# Building a Binder for a Nucleoside 2-Deoxyribosyltransferase, One Replacement at a Time

Our target today is a nucleoside 2-deoxyribosyltransferase, an enzyme that moves deoxyribose from one nucleobase to another. The sequence we work with may be only one domain of it.

Target sequence: MTTFKPRVFISGPMTGIEYFNYPAFHHAAYQLEAEFSIISPAHRDNGMPLQPPSAGSEKPWTYYMRDSLRKLMEADCIFMLPGWETSRGAQIEHHLAELLDIKVINPNILGGSDEDS

The binder is a minibinder of 83 residues, built mostly from helices.

Starting design: MSKKFIAAALFIYQLVVKEDGSDAKEIKKKIKKAIKKALKKVGGDPKALKKALKEFYKESKDFTEEDEEEVMELLEEVEEEEQ

Here is the predicted structure of the unmutated complex.
Amino acid sequence: MTTFKPRVFISGPMTGIEYFNYPAFHHAAYQLEAEFSIISPAHRDNGMPLQPPSAGSEKPWTYYMRDSLRKLMEADCIFMLPGWETSRGAQIEHHLAELLDIKVINPNILGGSDEDS
Amino acid sequence: MSKKFIAAALFIYQLVVKEDGSDAKEIKKKIKKAIKKALKKVGGDPKALKKALKEFYKESKDFTEEDEEEVMELLEEVEEEEQ
């Protein structure tokens, strides 16, 4: 009867990657949107994808981290993109999720159903 | 390096929860709960956490001396409660 989707925050490396790694965020969102409402730095509040920012218009990283935490406080879980282990921002977001008791979801959970059919 | 990211997370958390309109007592409770989790992540070493917090504070322009002092005072309160 009632269909509601838990909110998932997508976290991963952005700095130094082509297009700020937005394609990886968009791809993950596409895989997750069947079960989750998407929260992502590469998406608008309504779930529509964003264009990556122009070079040279960056703000202090604490600005982005404060924005991330506000979004994390609305999330039910967090999904970590590949490469997050070497990204300062993604590592801080992982620590923030732990401070908030936000569950880390595993990509294998989503992919396993394709194998079983 | 991990301790620096834990310190960063604490200060960011402090800033955001203070914006949320909760009364001062509830804000203090939320920050102390986060400090307890951060202490666990540094192996229960309050000296290590204090050092990381001071180092992060020096690197950031987003925080006042009052913000740093508040976190330090709350950390000391947590230490006393866990004895």

Nothing here comes from a lab bench: the structures and the outcomes alike are computed, not measured.

Let's look at the site first. It is mostly helical. One stretch of the target runs from Trp61 through Met65, Arg66, Leu69 and Arg70 to Met73. The other runs from Arg88 through Gln91, Ile92, His95, Leu96, Glu98 and Leu99 to Leu100, with Asp101 in the loop just after. So we have greasy surface, several positive arginines, and an acidic patch at Glu98 and Asp101.

In the starting model, the binder's helix 1 does most of the work. Phe5, Ile6, Ala8, Ala9, Ile12, Tyr13, Leu15 and Val16 all pack against the target, and Glu19 forms salt bridges with Arg66 and Arg70. Helix 2 adds Lys37, paired with Asp101, and Lys41, paired with Glu98. Further along, Phe56 packs on Trp61 and Asp62 hydrogen-bonds to the target's Thr62.

Each round makes one replacement in the best design so far. If the prediction improves, the replacement stays; otherwise we go back.

## Round 1: A8V

Carrying A8V, the complex with the target appears less stable than the best design so far, according to the prediction. The replacement is dropped.

Ala8 sits on helix 1, and its small side chain rests against the target's Ile92. With Val8, the model no longer settles on a trustworthy binding pose, so we can't read new contacts from it. Valine is just as greasy as alanine but bulkier, so a likely reason is that there is little spare room here.

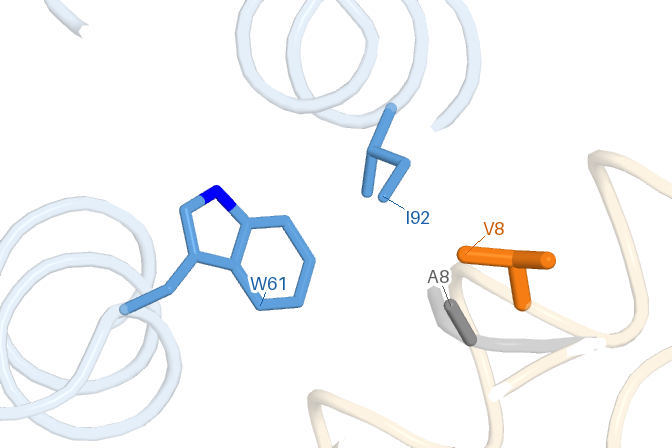
Close-up of A8V, with the old side chain in gray, the new one in orange and the target's Trp61 and Ile92 in blue. Each close-up shows one of several predicted models, with close polar atoms joined by dashes; some don't hold up in repeat predictions, and the text doesn't count them.

## Round 2: I6T

When you put I6T into the binder, predicted affinity for the target holds. It is a tie, so Ile6 stays in the design we carry on with.

Ile6, also on helix 1, packs against the target's His95. Thr6 is smaller and more polar, and it makes only fleeting contact there. Lys41 also loses its hydrogen bond to His95. In return, the binder's Phe5 now reaches His95, and Val16 picks up Met73. These gains may offset the losses.

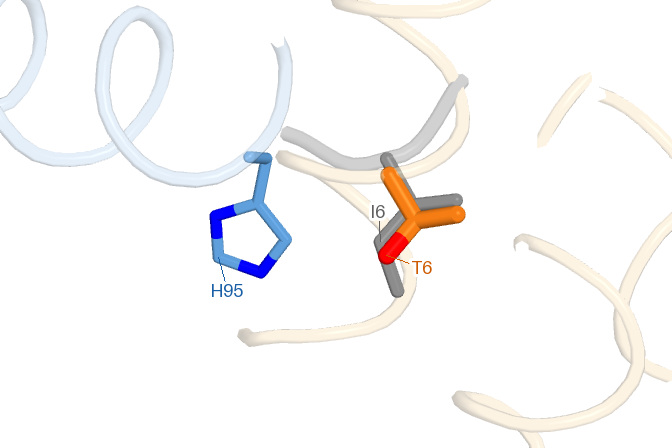
Close-up of I6T, with the target's His95 drawn.

## Round 3: A34R

Versus the best design so far, A34R is predicted to bind far worse. We go back to Ala34.

This one is on helix 2, where Ala34 only grazes the target's Leu99. You might expect a position with so little contact to be forgiving. Yet with Arg34 the model loses any dependable pose. Arginine is long and charged, and the likely problem is fitting that bulk and charge beside a greasy leucine.

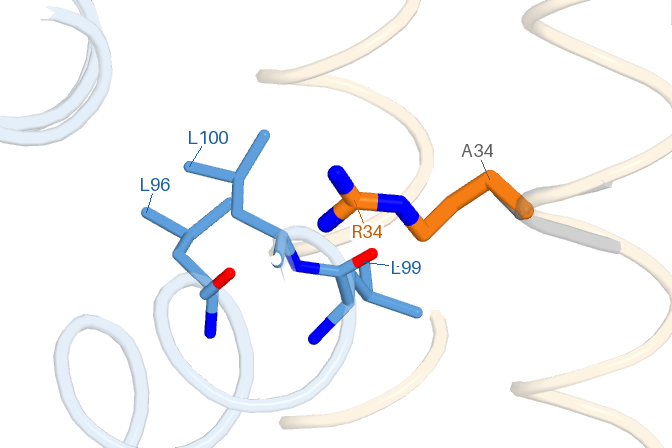
Close-up of A34R, the variant laid onto the earlier design's pose, with the target's Leu96, Leu99 and Leu100 drawn.

## Round 4: F5L

So, the F5L variant versus the best design so far: the variant is predicted to bind tighter. It becomes the new best, and Leu5 is carried forward.

Phe5 on helix 1 packs on the target's Arg88, Gln91 and Ile92. Leu5 packs on the same three residues, so the local contact list doesn't separate the two. Elsewhere, the binder's Phe63 gains a contact with the target's Thr62. Perhaps the smaller, non-aromatic leucine simply fits this greasy spot better, but the contacts alone don't prove it.

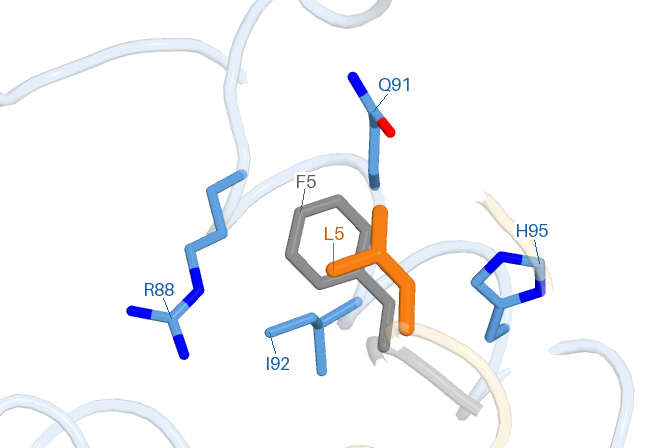
Close-up of F5L, with the target's Arg88, Gln91, Ile92 and His95 drawn.

## Round 5: V16I

Here's what V16I does to this binder: it sharply lowers predicted affinity. Val16 stays.

Val16 lies on helix 1 against the target's Arg66 and Leu69. Ile16 keeps both neighbors and adds Arg70, while Phe63 gives up its contact with Thr62. On paper that is close to an even trade, so the contacts don't explain so large a drop. The one certain change is size, as isoleucine is slightly larger, and crowding is a possible cause.

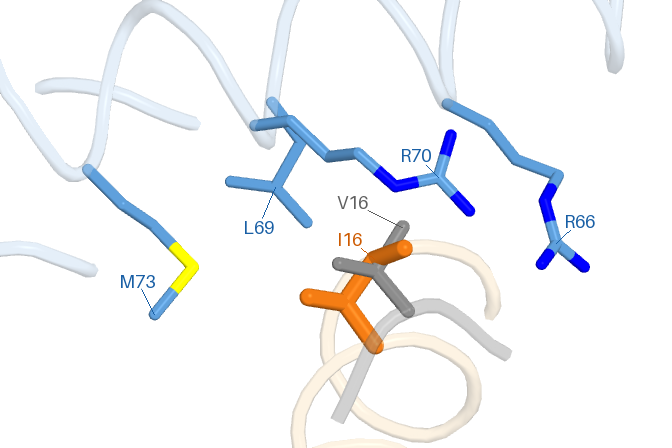
Close-up of V16I, with the target's Arg66, Leu69, Arg70 and Met73 drawn.

## Round 6: A8F

With A8F, the binder likely ranks far below the best design so far. Ala8 is kept again.

We are back at the spot on helix 1 that faces the target's Ile92. Phenylalanine is much bigger than alanine, and the model again fails to find a pose we can rely on. Put this beside A8V: both larger side chains are predicted to hurt, and the larger of the two hurts more. That fits the idea of a tight space.

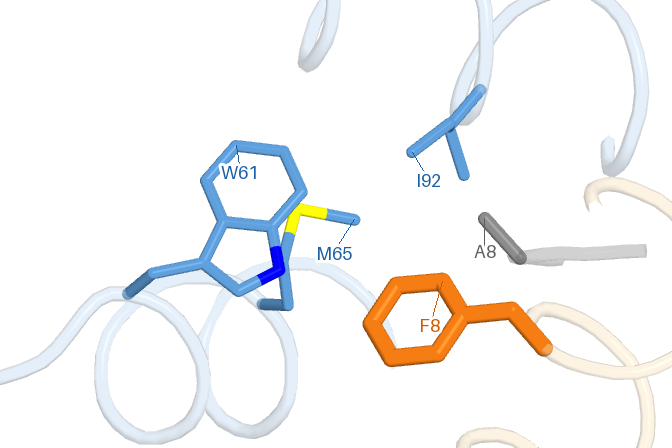
Close-up of A8F, with the target's Trp61, Met65 and Ile92 drawn.

## Round 7: E19Q

Carrying E19Q, the complex with the target appears less stable than the best design so far, again as a prediction. Glu19 remains.

Glu19, toward the far end of helix 1, forms salt bridges with two target arginines, Arg66 and Arg70. Glutamine is nearly the same size but has no charge. Gln19 only brushes Arg66, and Tyr13 also loses its packing on Leu69. The likely reason is the missing negative charge beside two positive ones.

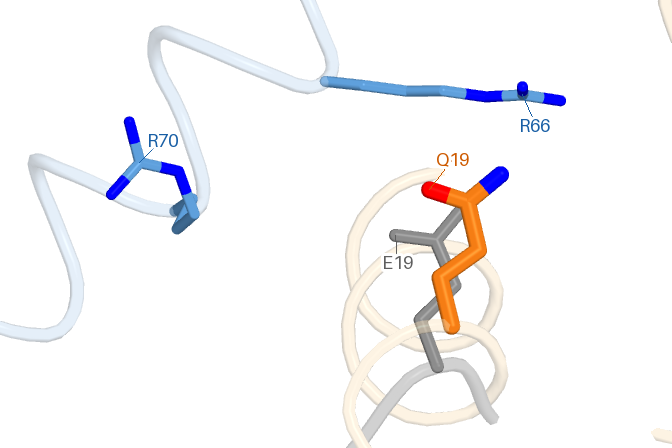
Close-up of E19Q, with the target's Arg66 and Arg70 drawn.

## Round 8: I12Y

When you put I12Y into the binder, predicted affinity for the target rises. Tyr12 is carried forward, alongside Leu5.

Ile12 sits mid-helix, packed on the target's Trp61, Met65, Arg66 and Leu69. Tyr12 covers the same four. Around it, though, things move. Leu10 gains Leu99, and Tyr13 trades Leu69 for Met73 and Leu96. Lys41 loses both its hydrogen bond to His95 and its packing there. A plausible reason for the net gain is that tyrosine offers a broader, aromatic surface to this mostly greasy patch.

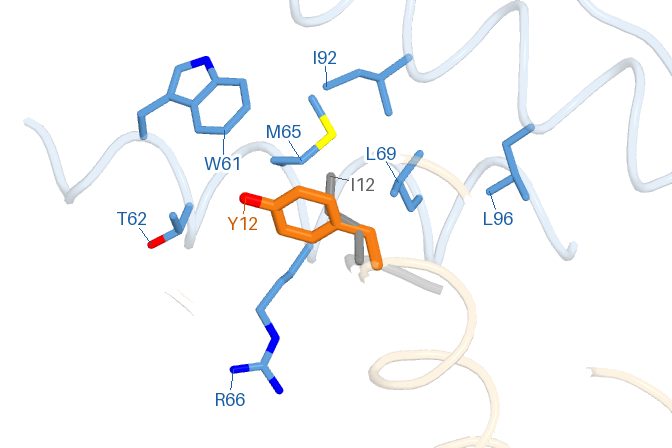
Close-up of I12Y, with the target's Trp61, Thr62, Met65, Arg66, Leu69, Ile92 and Leu96 drawn.

## Round 9: Y13L

Versus the best design so far, Y13L is predicted to bind far worse. Tyr13 stays.

Next door on helix 1, Tyr13 now packs on the target's Met73, Leu96 and Leu100. Leu13 holds on to Leu96 and Leu100 but lets go of Met73. Two neighbors suffer as well: Ala9 loses His95, and Glu19 loses its salt bridge with Arg70. Leucine is greasy enough for this spot, so what seems to be missing is the size of the aromatic ring.

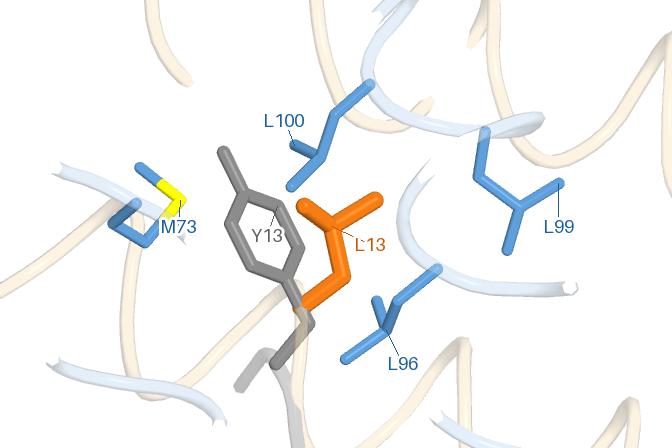
Close-up of Y13L, with the target's Met73, Leu96, Leu99 and Leu100 drawn.

## Round 10: S2Y

So, the S2Y variant versus the best design so far: the variant is predicted to bind weaker. We return to Ser2.

Ser2 is at the very start of helix 1, only loosely near the target's His95. Tyr2 is far larger, yet it is just as loosely placed near the same histidine. The contacts don't tell us why the prediction drops. What we can say is that the added bulk buys no firm new contact.

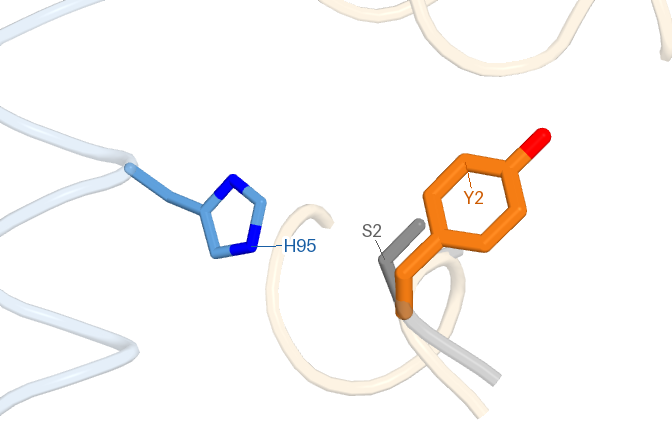
Close-up of S2Y, with the target's His95 drawn.

## Round 11: D62A

Here's what D62A does to this binder: it lowers predicted affinity by a wide margin. Asp62 is retained.

Mind the numbering, because both chains have a residue 62. The binder's Asp62 is in a loop, and it packs on the target's Thr62. With Ala62, the model has no dependable pose. Alanine is small and can't offer the charged, polar group that aspartate holds beside threonine's hydroxyl, and losing that polar partner is the likely cost.

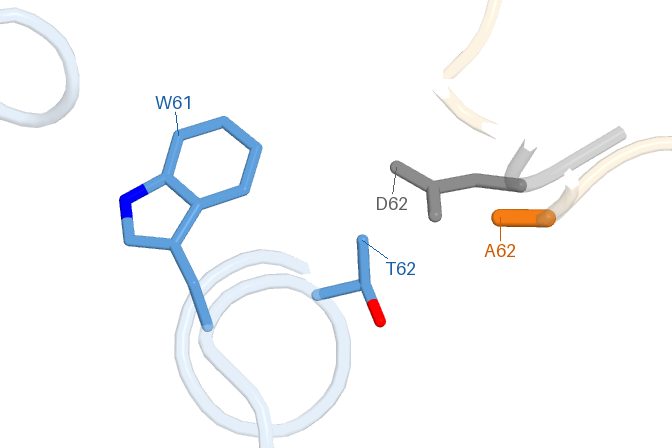
Close-up of D62A, with the target's Trp61 and Thr62 drawn.

## Round 12: E19Q, on the newer design

With E19Q, the binder likely ranks below the best design so far. Glu19 stays once more.

The replacement is familiar, but the binder around it now carries Leu5 and Tyr12. Glu19 still bridges Arg66 and Arg70. This time Gln19 manages a hydrogen bond to Arg70, while Ala9 loses its packing on His95. So even with a polar contact in place, the neutral side chain falls short, which again suggests that charge matters here.

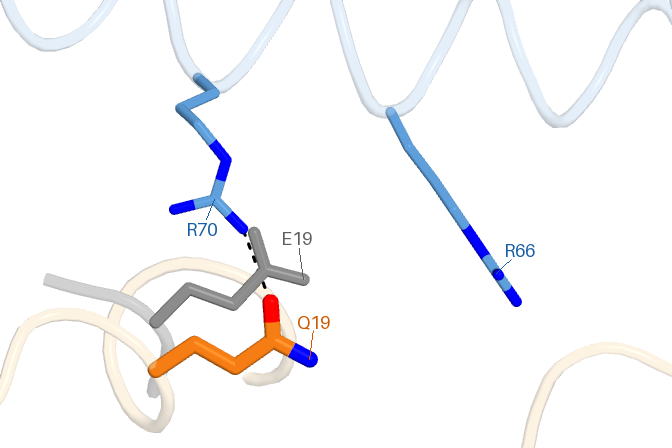
Close-up of E19Q in the newer design, with the target's Arg66 and Arg70 drawn.

## Round 13: L5M

Carrying L5M, the complex with the target appears less stable than the best design so far, as modelled. Leu5 holds its place.

In the current design, Leu5 packs on the target's Gln91, Ile92 and His95. Met5 keeps Ile92 and His95 but drops Gln91. Both side chains are greasy, so greasiness alone doesn't settle this position. Leucine's compact, branched shape may suit it better than methionine's longer, unbranched chain.

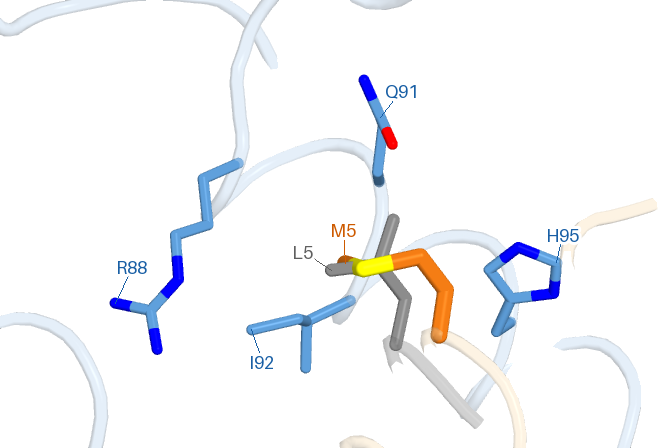
Close-up of L5M, with the target's Arg88, Gln91, Ile92 and His95 drawn.

## Round 14: V17L

When you put V17L into the binder, predicted affinity for the target rises. Leu17 joins Leu5 and Tyr12 in the design we carry forward.

Val17 on helix 1 packs on the target's Met73, and so does Leu17. The one contact that changes is a loss: the neighboring Val16 no longer packs on Leu69. The contact list therefore doesn't account for the gain. A modest guess is that leucine, being larger, gives Met73 more greasy surface to rest on.

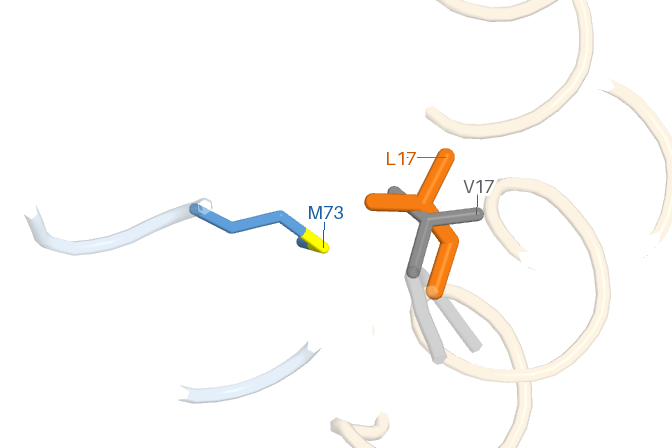
Close-up of V17L, with the target's Met73 drawn.

## Round 15: A9H

Versus the best design so far, A9H is predicted to bind far worse. Ala9 stays.

Ala9 is on helix 1, against the target's His95 and Leu96. His9 leaves the model without a believable pose. Histidine is much bulkier than alanine and more polar, so the likely trouble is too much side chain in a space that suits a small one.

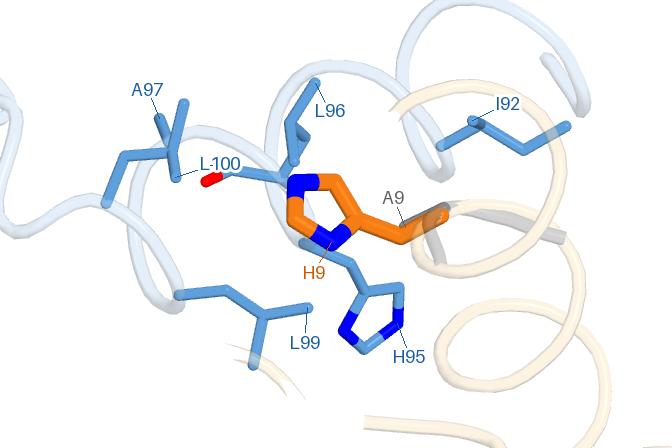
Close-up of A9H, the variant laid onto the earlier design's pose, with the target's Ile92, His95, Leu96, Ala97, Leu99 and Leu100 drawn.

## Round 16: E59D

So, the E59D variant versus the best design so far: they are predicted to bind about the same. With no gain, Glu59 is kept.

Glu59 is on helix 3, hovering near the target's Arg88 without a firm contact. Asp59 has the same charge on a shorter side chain, and it makes no lasting contact at all. There was little interaction to lose, which probably explains the tie.

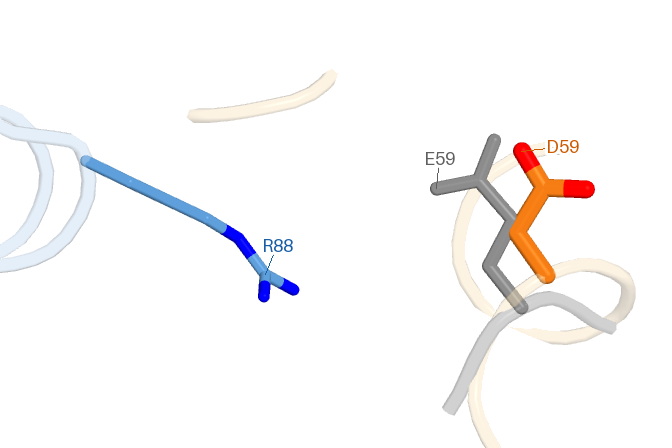
Close-up of E59D, with the target's Arg88 drawn.

## Round 17: F56Y

Here's what F56Y does to this binder: it keeps predicted affinity about unchanged. Phe56 stays in the design.

Also on helix 3, Phe56 packed on Trp61 in the starting model, but in the current one it only skims Arg88. Tyr56 skims Trp61 and Ile92 instead. Both are aromatic and similar in size, and neither is firmly engaged, so a tie is unsurprising.

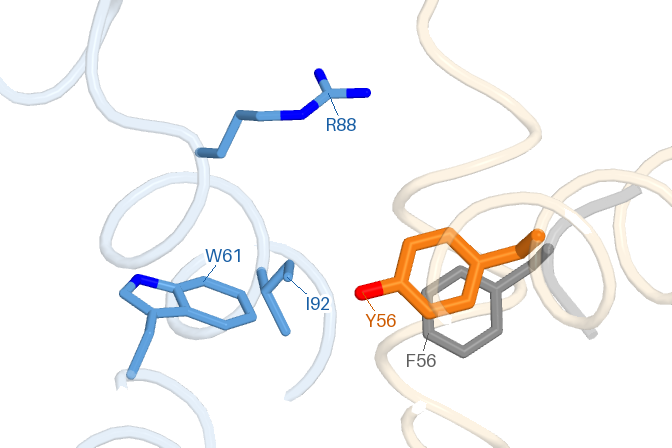
Close-up of F56Y, with the target's Trp61, Arg88 and Ile92 drawn.

## Round 18: Y13Q

With Y13Q, the binder likely ranks far below the best design so far. Tyr13 is kept.

Tyr13 packs on the target's Met73, Leu96 and Leu100. Gln13 keeps the first two and loses Leu100. Compare Y13L, which kept Leu100 and lost Met73. One replacement is greasy and the other polar, and both are predicted to do badly. What they share is the lack of an aromatic ring, and that is the likeliest common cause.

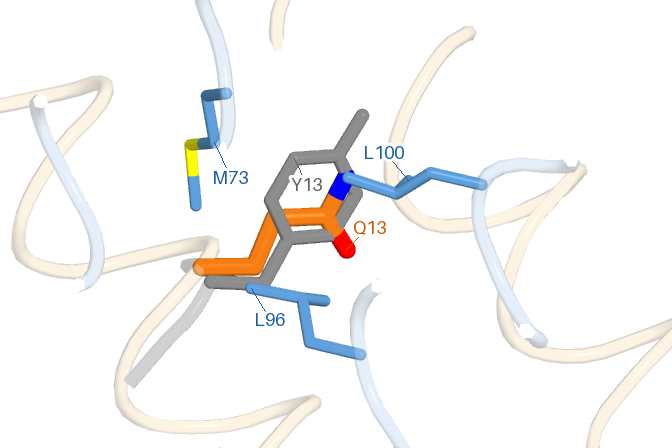
Close-up of Y13Q, with the target's Met73, Leu96 and Leu100 drawn.

## Where the design ends up

The overall best is the design from the V17L round. It differs from the start by F5L, I12Y and V17L, and it is predicted to bind far better than the starting design.

Final design: MSKKLIAAALFYYQLVLKEDGSDAKEIKKKIKKAIKKALKKVGGDPKALKKALKEFYKESKDFTEEDEEEVMELLEEVEEEEQ

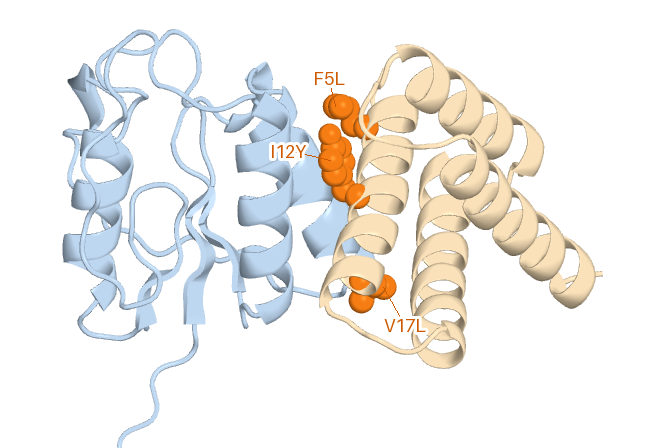
The whole final complex, with the target in pale blue, the binder in pale orange, and the side chains that differ from the start as orange spheres.

## What this target wants from a binder

The predictions favor a binder that lays one well-fitted helix across the site. On that helix, positions 8 and 9 face Ile92, His95 and Leu96, and they favor alanine. Every larger side chain tried there is predicted to cost affinity.

Position 5 favors leucine over both phenylalanine and methionine, so shape counts as well as greasiness. Position 12 favors tyrosine over isoleucine against Trp61, Met65, Arg66 and Leu69. Position 13 favors tyrosine too, and neither leucine nor glutamine stands in for it beside Met73, Leu96 and Leu100. Position 17 favors leucine over valine next to Met73, while position 16 favors valine over isoleucine, though the contacts don't say why.

Charge matters at position 19. Glutamate faces Arg66 and Arg70, and neutral glutamine is predicted to be worse in both designs where it is tried. In the loop, aspartate at position 62 is favored beside the target's Thr62, at least over alanine. On helix 2, Lys37 and Lys41 pair with Asp101 and Glu98 in the final model. That is sensible charge matching, but neither lysine is tested here.

Other positions look more tolerant. Threonine at 6, aspartate at 59 and tyrosine at 56 each come out about even with the original residue.

As for what to avoid, the predictions warn against bulk where the helix sits close, against a long charged side chain at position 34 near Leu99, and against removing the negative charge that faces the arginines. They also suggest that a large residue at the edge, like tyrosine at position 2, is no help unless it finds something firm to hold.